Reading a nanobody interface with a bacterial monooxygenase

The starting design is a nanobody modelled against a bacterial antibiotic biosynthesis monooxygenase, where it lies across a patch of helices, strands and connecting loops. All structures and shifts in binding described here come from computation, and none has been measured.

Target sequence: MDFQDFLRHQFAHVVIGEFKPGKFETAKKLYEEAVLTYKEGFKGAYLLQEPGTDKGISVIFWENVEDMTANHSEAYQHILQQMMPLFAQPPQTTVYELVCEIQPASTED

Starting nanobody: EVQLVESGGGVVQPGGSLRLSCAASGFASSDYPLYWYRQAAGIERELIASIMEFGLRVYVKSVKGRFTISRDNSENTMYLQMNSLRAEDTGLYYCATVTKSKNSGKGTDHWGQGTLVTVSS

Residues are numbered sequentially along each chain, without an antibody numbering scheme. The binder's CDR2 covers the helical side of the site: Phe54 rests on target Met68 and Thr69, while Met52, Leu56 and Val58 gather around target Leu80 and Met84. Binder Tyr35, Tyr37, Val98 and Trp111 surround Pro90 in a target loop. Along the strands, binder Glu53 hydrogen bonds to target His13 and Thr93, and the backbones of binder Gly105 and Gly107 bond to target Gln92. Each mutant is made from, and compared with, the current lead, which at first is this design.

The first mutant, L34V+M52W+D109N, is predicted to bind better. Binder Met52 reached only target Met84, whereas the broad tryptophan ring also meets His13, Val15 and Thr93, bridging helix and strand. Binder Asn109 hydrogen bonds to target Gln89, which the aspartate only grazed, and position 34 has no lasting contact either way. The extra buried surface is a plausible cause, but the three changes are not tested separately. All are carried forward.

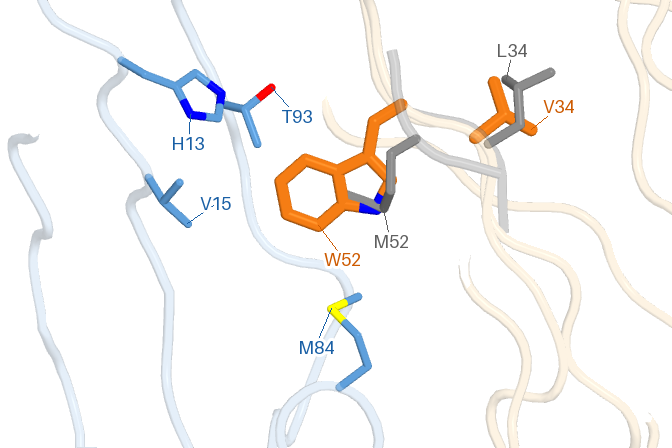
M52W and L34V with target His13, Val15, Met84 and Thr93; in the close-ups, old side chains are gray, new ones orange and target residues blue. Dashes in these pictures mark polar contacts in a single prediction; the text counts only contacts that most of the models share.

G107K gives a large predicted loss. Binder Gly107 bonds to target Gln92 through its backbone, and the lysine mutant cannot be placed reliably on the target. In this version of the binder, a long side chain may be hard to accommodate without disturbing CDR3. The current lead is unchanged.

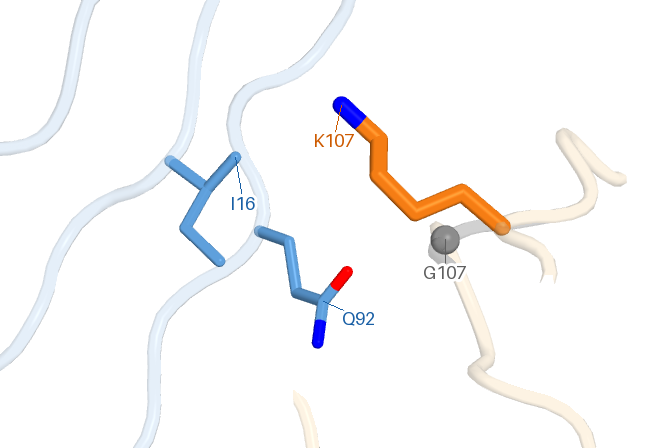
G107K with target Ile16 and Gln92.

S50D+V98L+G105M is predicted to bind far worse. Binder Val98 fits against target Pro90, Pro91 and Gln92, while Ser50 and Gly105 only brush target Met84 and Gln92, respectively. No dependable complex emerges for the mutant. A charge beside the nonpolar methionine could be costly, as could added bulk in CDR3.

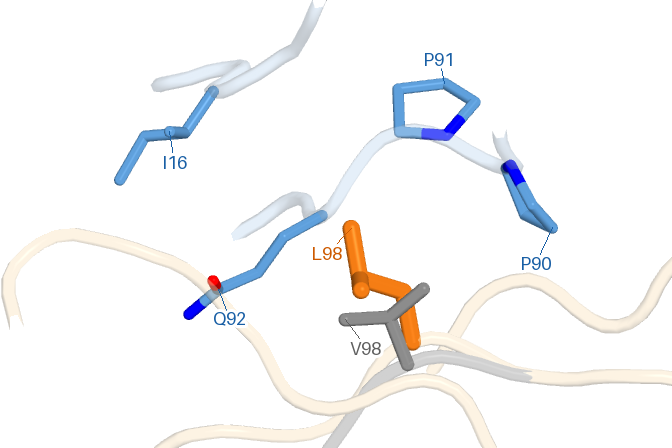
V98L, overlaid on the earlier design's pose, with target Ile16, Pro90, Pro91 and Gln92.

F54G+G107K brings a predicted loss. Glycine removes the binder ring that covers target Val65, Met68, Thr69 and Val95, and the lysine is already unfavorable alone in this background. The mutant's position is uncertain, so its contacts cannot show what each change does.

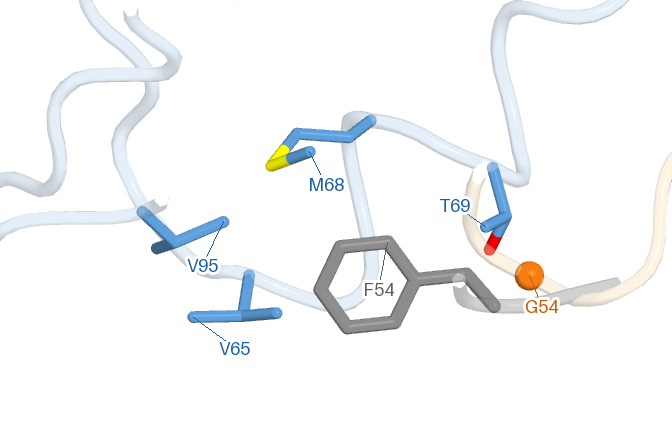
F54G with target Val65, Met68, Thr69 and Val95.

W52K is predicted to be very harmful. The binder gives up the ring spanning target His13, Val15, Met84 and Thr93, and no longer settles into a convincing arrangement. This single change shows that position 52 matters. A flexible, charged chain is probably a poor occupant of a largely nonpolar site, because burying its charge means stripping away water.

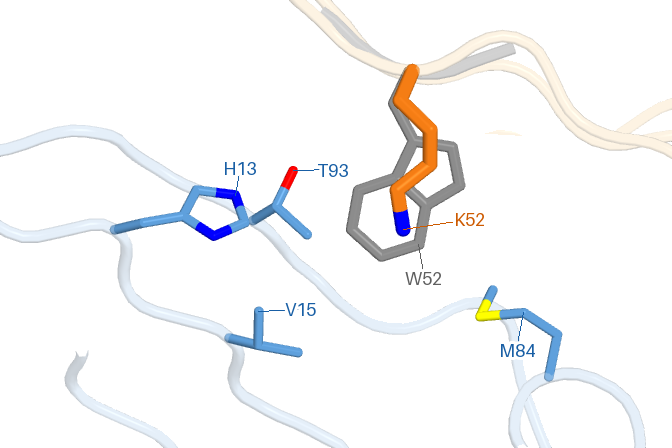
W52K with target His13, Val15, Met84 and Thr93.

With F54G+N109P, predicted binding stays about the same. Binder Gly54 keeps only a glancing contact with target Thr69, and Pro109 loses the hydrogen bond to target Gln89. The contacts do not explain why this costs so little. Either these interactions are dispensable here or the changes offset each other, and neither change is kept.

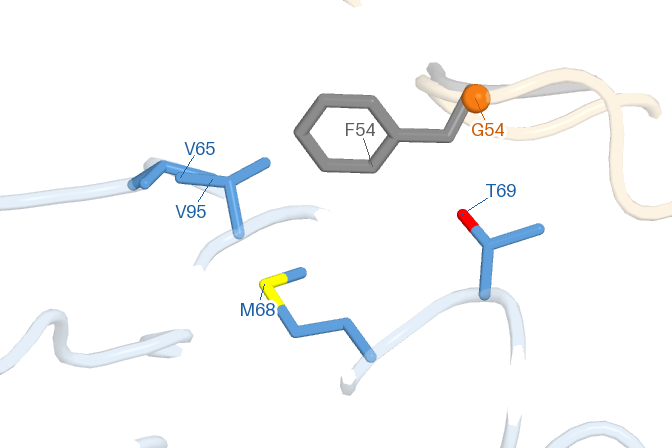
F54G beside target Val65, Met68, Thr69 and Val95.

R57I gives a large predicted gain and becomes the current lead. Both arginine and isoleucine at this CDR2 position merely skim target Gln77. Elsewhere, binder Tyr35, Leu56 and Asn109 lose contacts with target Met84, Gln77 and Gln89, respectively, so the contacts do not account for the gain. Isoleucine favors extended backbones and might steady CDR2, but that is conjecture.

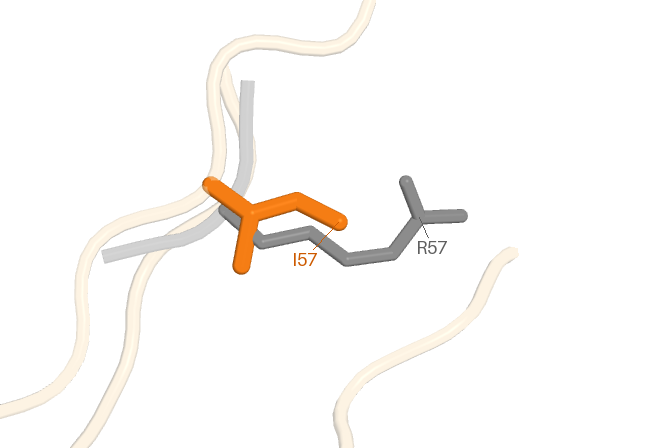
R57I, with no target residue near enough to draw.

F54G+K100R+G107K is predicted to bind much worse. It removes the binder's Phe54 ring while altering Lys100, which hydrogen bonds to target Tyr96, and Gly107, which bonds to target Gln92. Arginine preserves the charge of lysine but changes its reach and shape. Without a trustworthy structure, the loss cannot be traced to any one change.

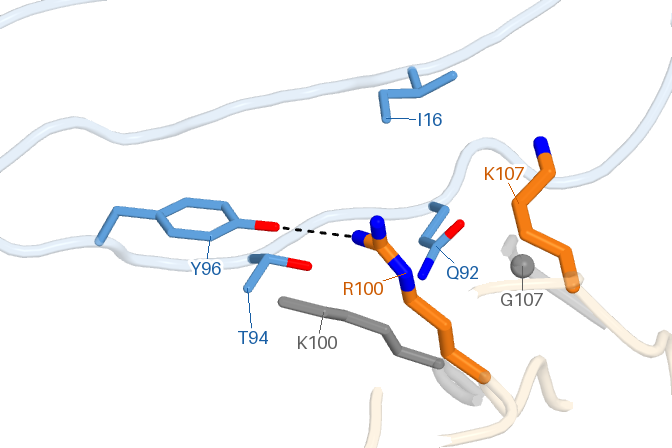
K100R and G107K with target Ile16, Gln92, Thr94 and Tyr96.

For Y35F+S50R+V58L, the result is a large predicted loss, with no clear placement on the target. Binder Tyr35 lies against target Pro90 and Pro91 and hydrogen bonds to the Pro91 backbone, which a phenylalanine side chain cannot do. The larger residues at binder positions 50 and 58 might also crowd target Met84, and arginine brings a charge there. Any of these could contribute.

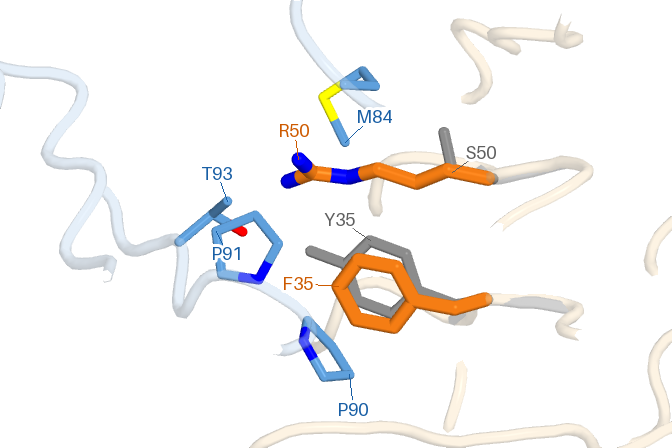
Y35F and S50R, overlaid on the earlier design's pose, with target Met84, Pro90, Pro91 and Thr93.

P33N+G107K is predicted to be helpful, and both changes join the current lead. Binder Asn33 hydrogen bonds to target Thr93, where proline simply rested. Lys107 trades the glycine's backbone bond for a position along target Gln92, bonding to Thr94 and the backbone of Thr93. The wider interface shifts too: binder Tyr37 gains bonds to the backbone of target Phe87 and Gln89, the backbone of binder Arg45 bonds to target Lys20, and binder Trp52 leaves target His13, Val15 and Met84.

Every earlier mutant containing G107K was a predicted loss, even with Ile57 present. Asn33 may permit a fit in which lysine can reach the polar groups of the target strand, although P33N is never tested alone. The effect of a change can depend on what accompanies it.

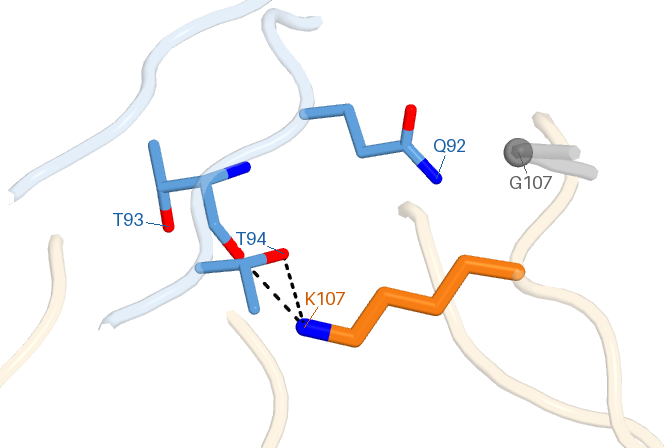
G107K with target Gln92, Thr93 and Thr94.

N109L is predicted to bind far worse. Binder Asn109 now sits against target Pro90, and leucine touches both Pro90 and Gln89. Binder Trp52 and Leu56 also gain contacts, but the recently formed hydrogen bonds from framework Tyr37 and Arg45 disappear. Those bonds may be worth more than the added nonpolar contact, so touching more of the target is no guarantee of a gain.

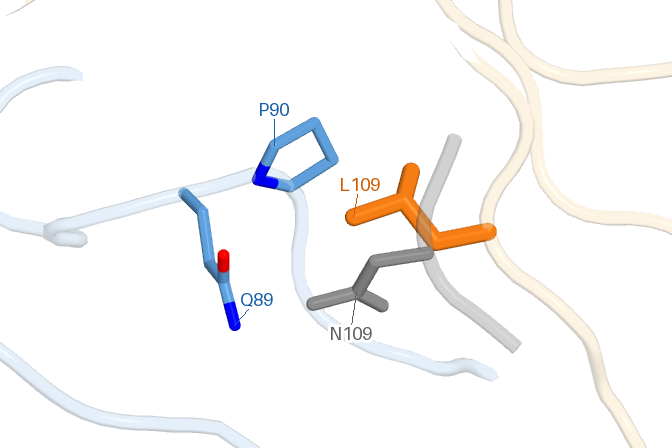
N109L with target Gln89 and Pro90.

W52Y+V58N+V98F produces a large predicted loss and leaves the complex poorly defined. In the current lead, binder Trp52 meets target Leu80, Phe87, Pro91 and Thr93, Val58 meets target Leu80, Gln81 and Met84, and Val98 meets target Pro90 and Gln92. The mutant shrinks the first, makes the second polar and enlarges the third, each a possible way to spoil a close nonpolar fit.

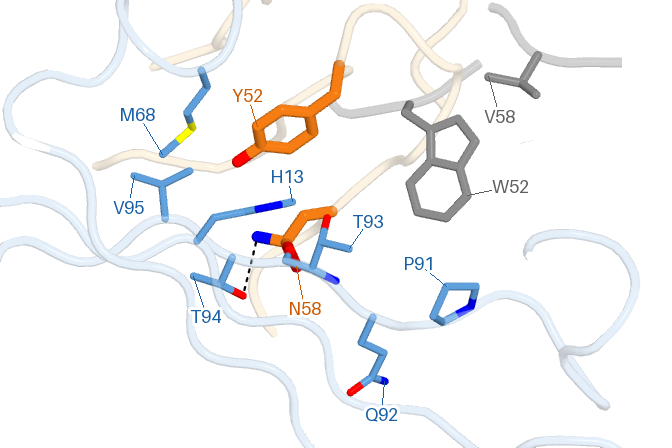
W52Y and V58N with target His13, Met68 and Pro91 through Val95.

S30R+T99V+K102S is predicted to be harmless, with no real gain either. None of these binder positions holds a stable contact with the target before or after, which probably explains why even altered charges are tolerated. The current lead stays in place.

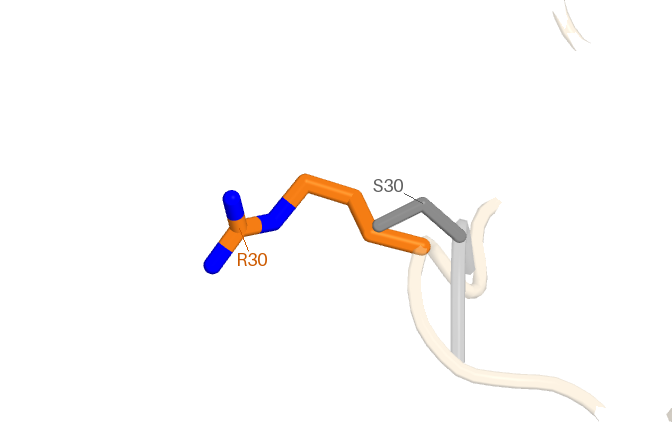
S30R, with no target residue close enough to show.

S50M+Y59H leaves predicted binding essentially level. Binder Met50 reaches target Leu80 as well as Met84, and His59 keeps the hydrogen bond to target Gln81, which uses the binder's backbone and so need not depend on the side chain. Binder Trp52 exchanges target Phe87 for His13 and Val15. The site appears to accept a flexible nonpolar residue at position 50, but the pair is not carried forward.

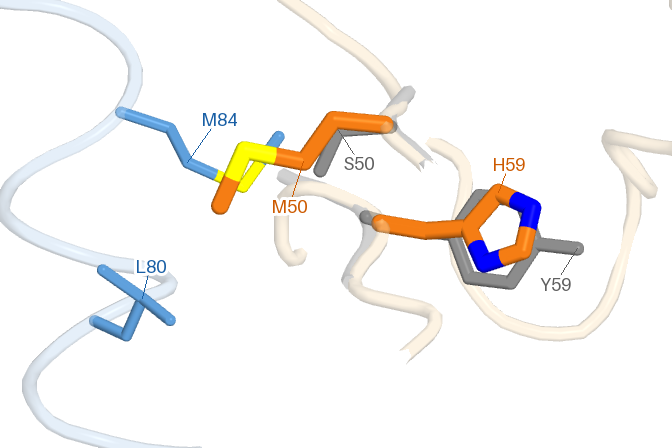
S50M and Y59H with target Leu80 and Met84.

A28T+W52F+F54G is predicted to be strongly harmful. Binder Phe52 touches target Leu80 and Met84 but misses Phe87, Pro91 and Thr93, and Gly54 leaves the patch around target Met68. Binder Ala96 and Val98 also lose target Pro90, while position 28 remains out of contact. Since F54G was tolerated in one earlier pairing, the smaller ring at 52, or the reduction of both aromatics together, is a reasonable suspect.

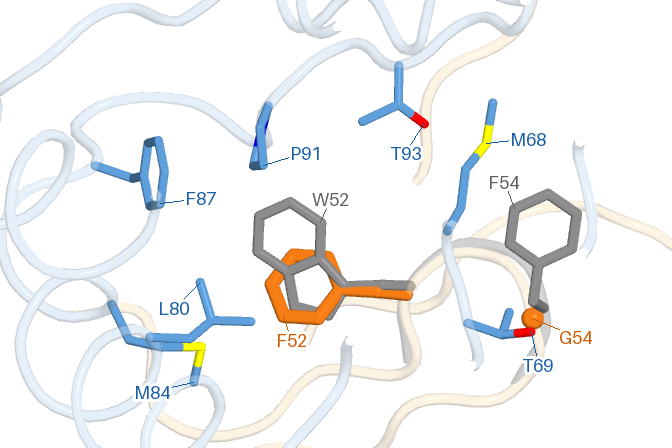
W52F and F54G with target Met68, Thr69, Leu80, Met84, Phe87, Pro91 and Thr93.

W52F+N103R+N109P is predicted to bind much worse, and its placement is unresolved. Binder Asn103 had no stable contact, Asn109 lay against target Pro90, and Trp52 linked the target's helix, loop and strand. The result fits a preference for tryptophan at 52, although proline could also constrain CDR3 unfavorably in this background.

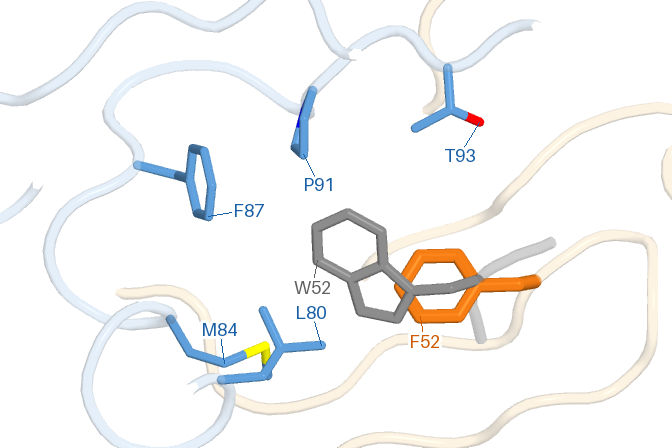
W52F, overlaid on the earlier design's pose, with target Leu80, Met84, Phe87, Pro91 and Thr93.

The best design overall is P33N+L34V+M52W+R57I+G107K+D109N. It is predicted to bind far better than the starting nanobody, and its interface is modelled with confidence.

Final nanobody: EVQLVESGGGVVQPGGSLRLSCAASGFASSDYNVYWYRQAAGIERELIASIWEFGLIVYVKSVKGRFTISRDNSENTMYLQMNSLRAEDTGLYYCATVTKSKNSGKKTNHWGQGTLVTVSS

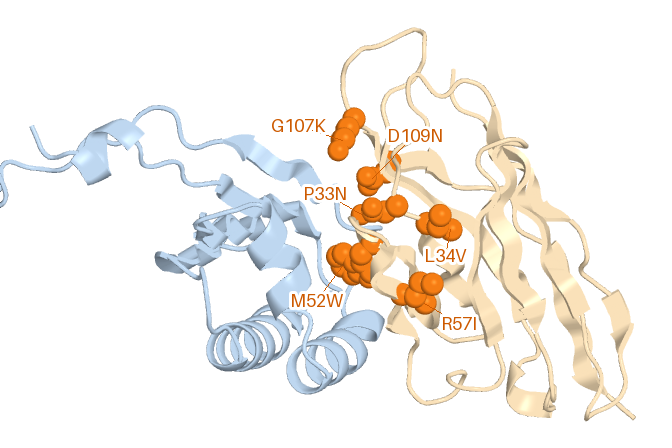
The whole final complex, with the target pale blue, the binder pale orange and side chains that differ from the start as orange spheres.

Against this target, the predictions favor a nonpolar CDR2 face over the region around target Leu80 and Met84. Binder Trp52 is central, supported by Val58 and framework Leu47, and every mutant replacing the tryptophan is a large predicted loss, although only lysine is tested alone. Binder Phe54 covers the patch around target Met68 but is less clearly required. Isoleucine is strongly preferred to arginine at binder position 57, for reasons the contacts do not reveal.

Around target Pro90, the favored binder keeps the aromatics Tyr35, Tyr37 and Trp111, the compact Val98 and the polar Asn109, with both tyrosines bonding to the target backbone. Along target Gln92 to Thr94, it offers hydrogen bonding side chains: Glu53, plus Asn33 and Lys107 introduced together.

The predictions argue against lysine at binder position 52, leucine at 109 and Lys107 without Asn33. More tentatively, because these changes come only in groups, they disfavor a charge at 50, larger residues at 98, replacing Val58 and removing the Tyr35 hydroxyl. Binder positions 30, 99 and 102 appear tolerant, but the changes tried there offer no predicted gain.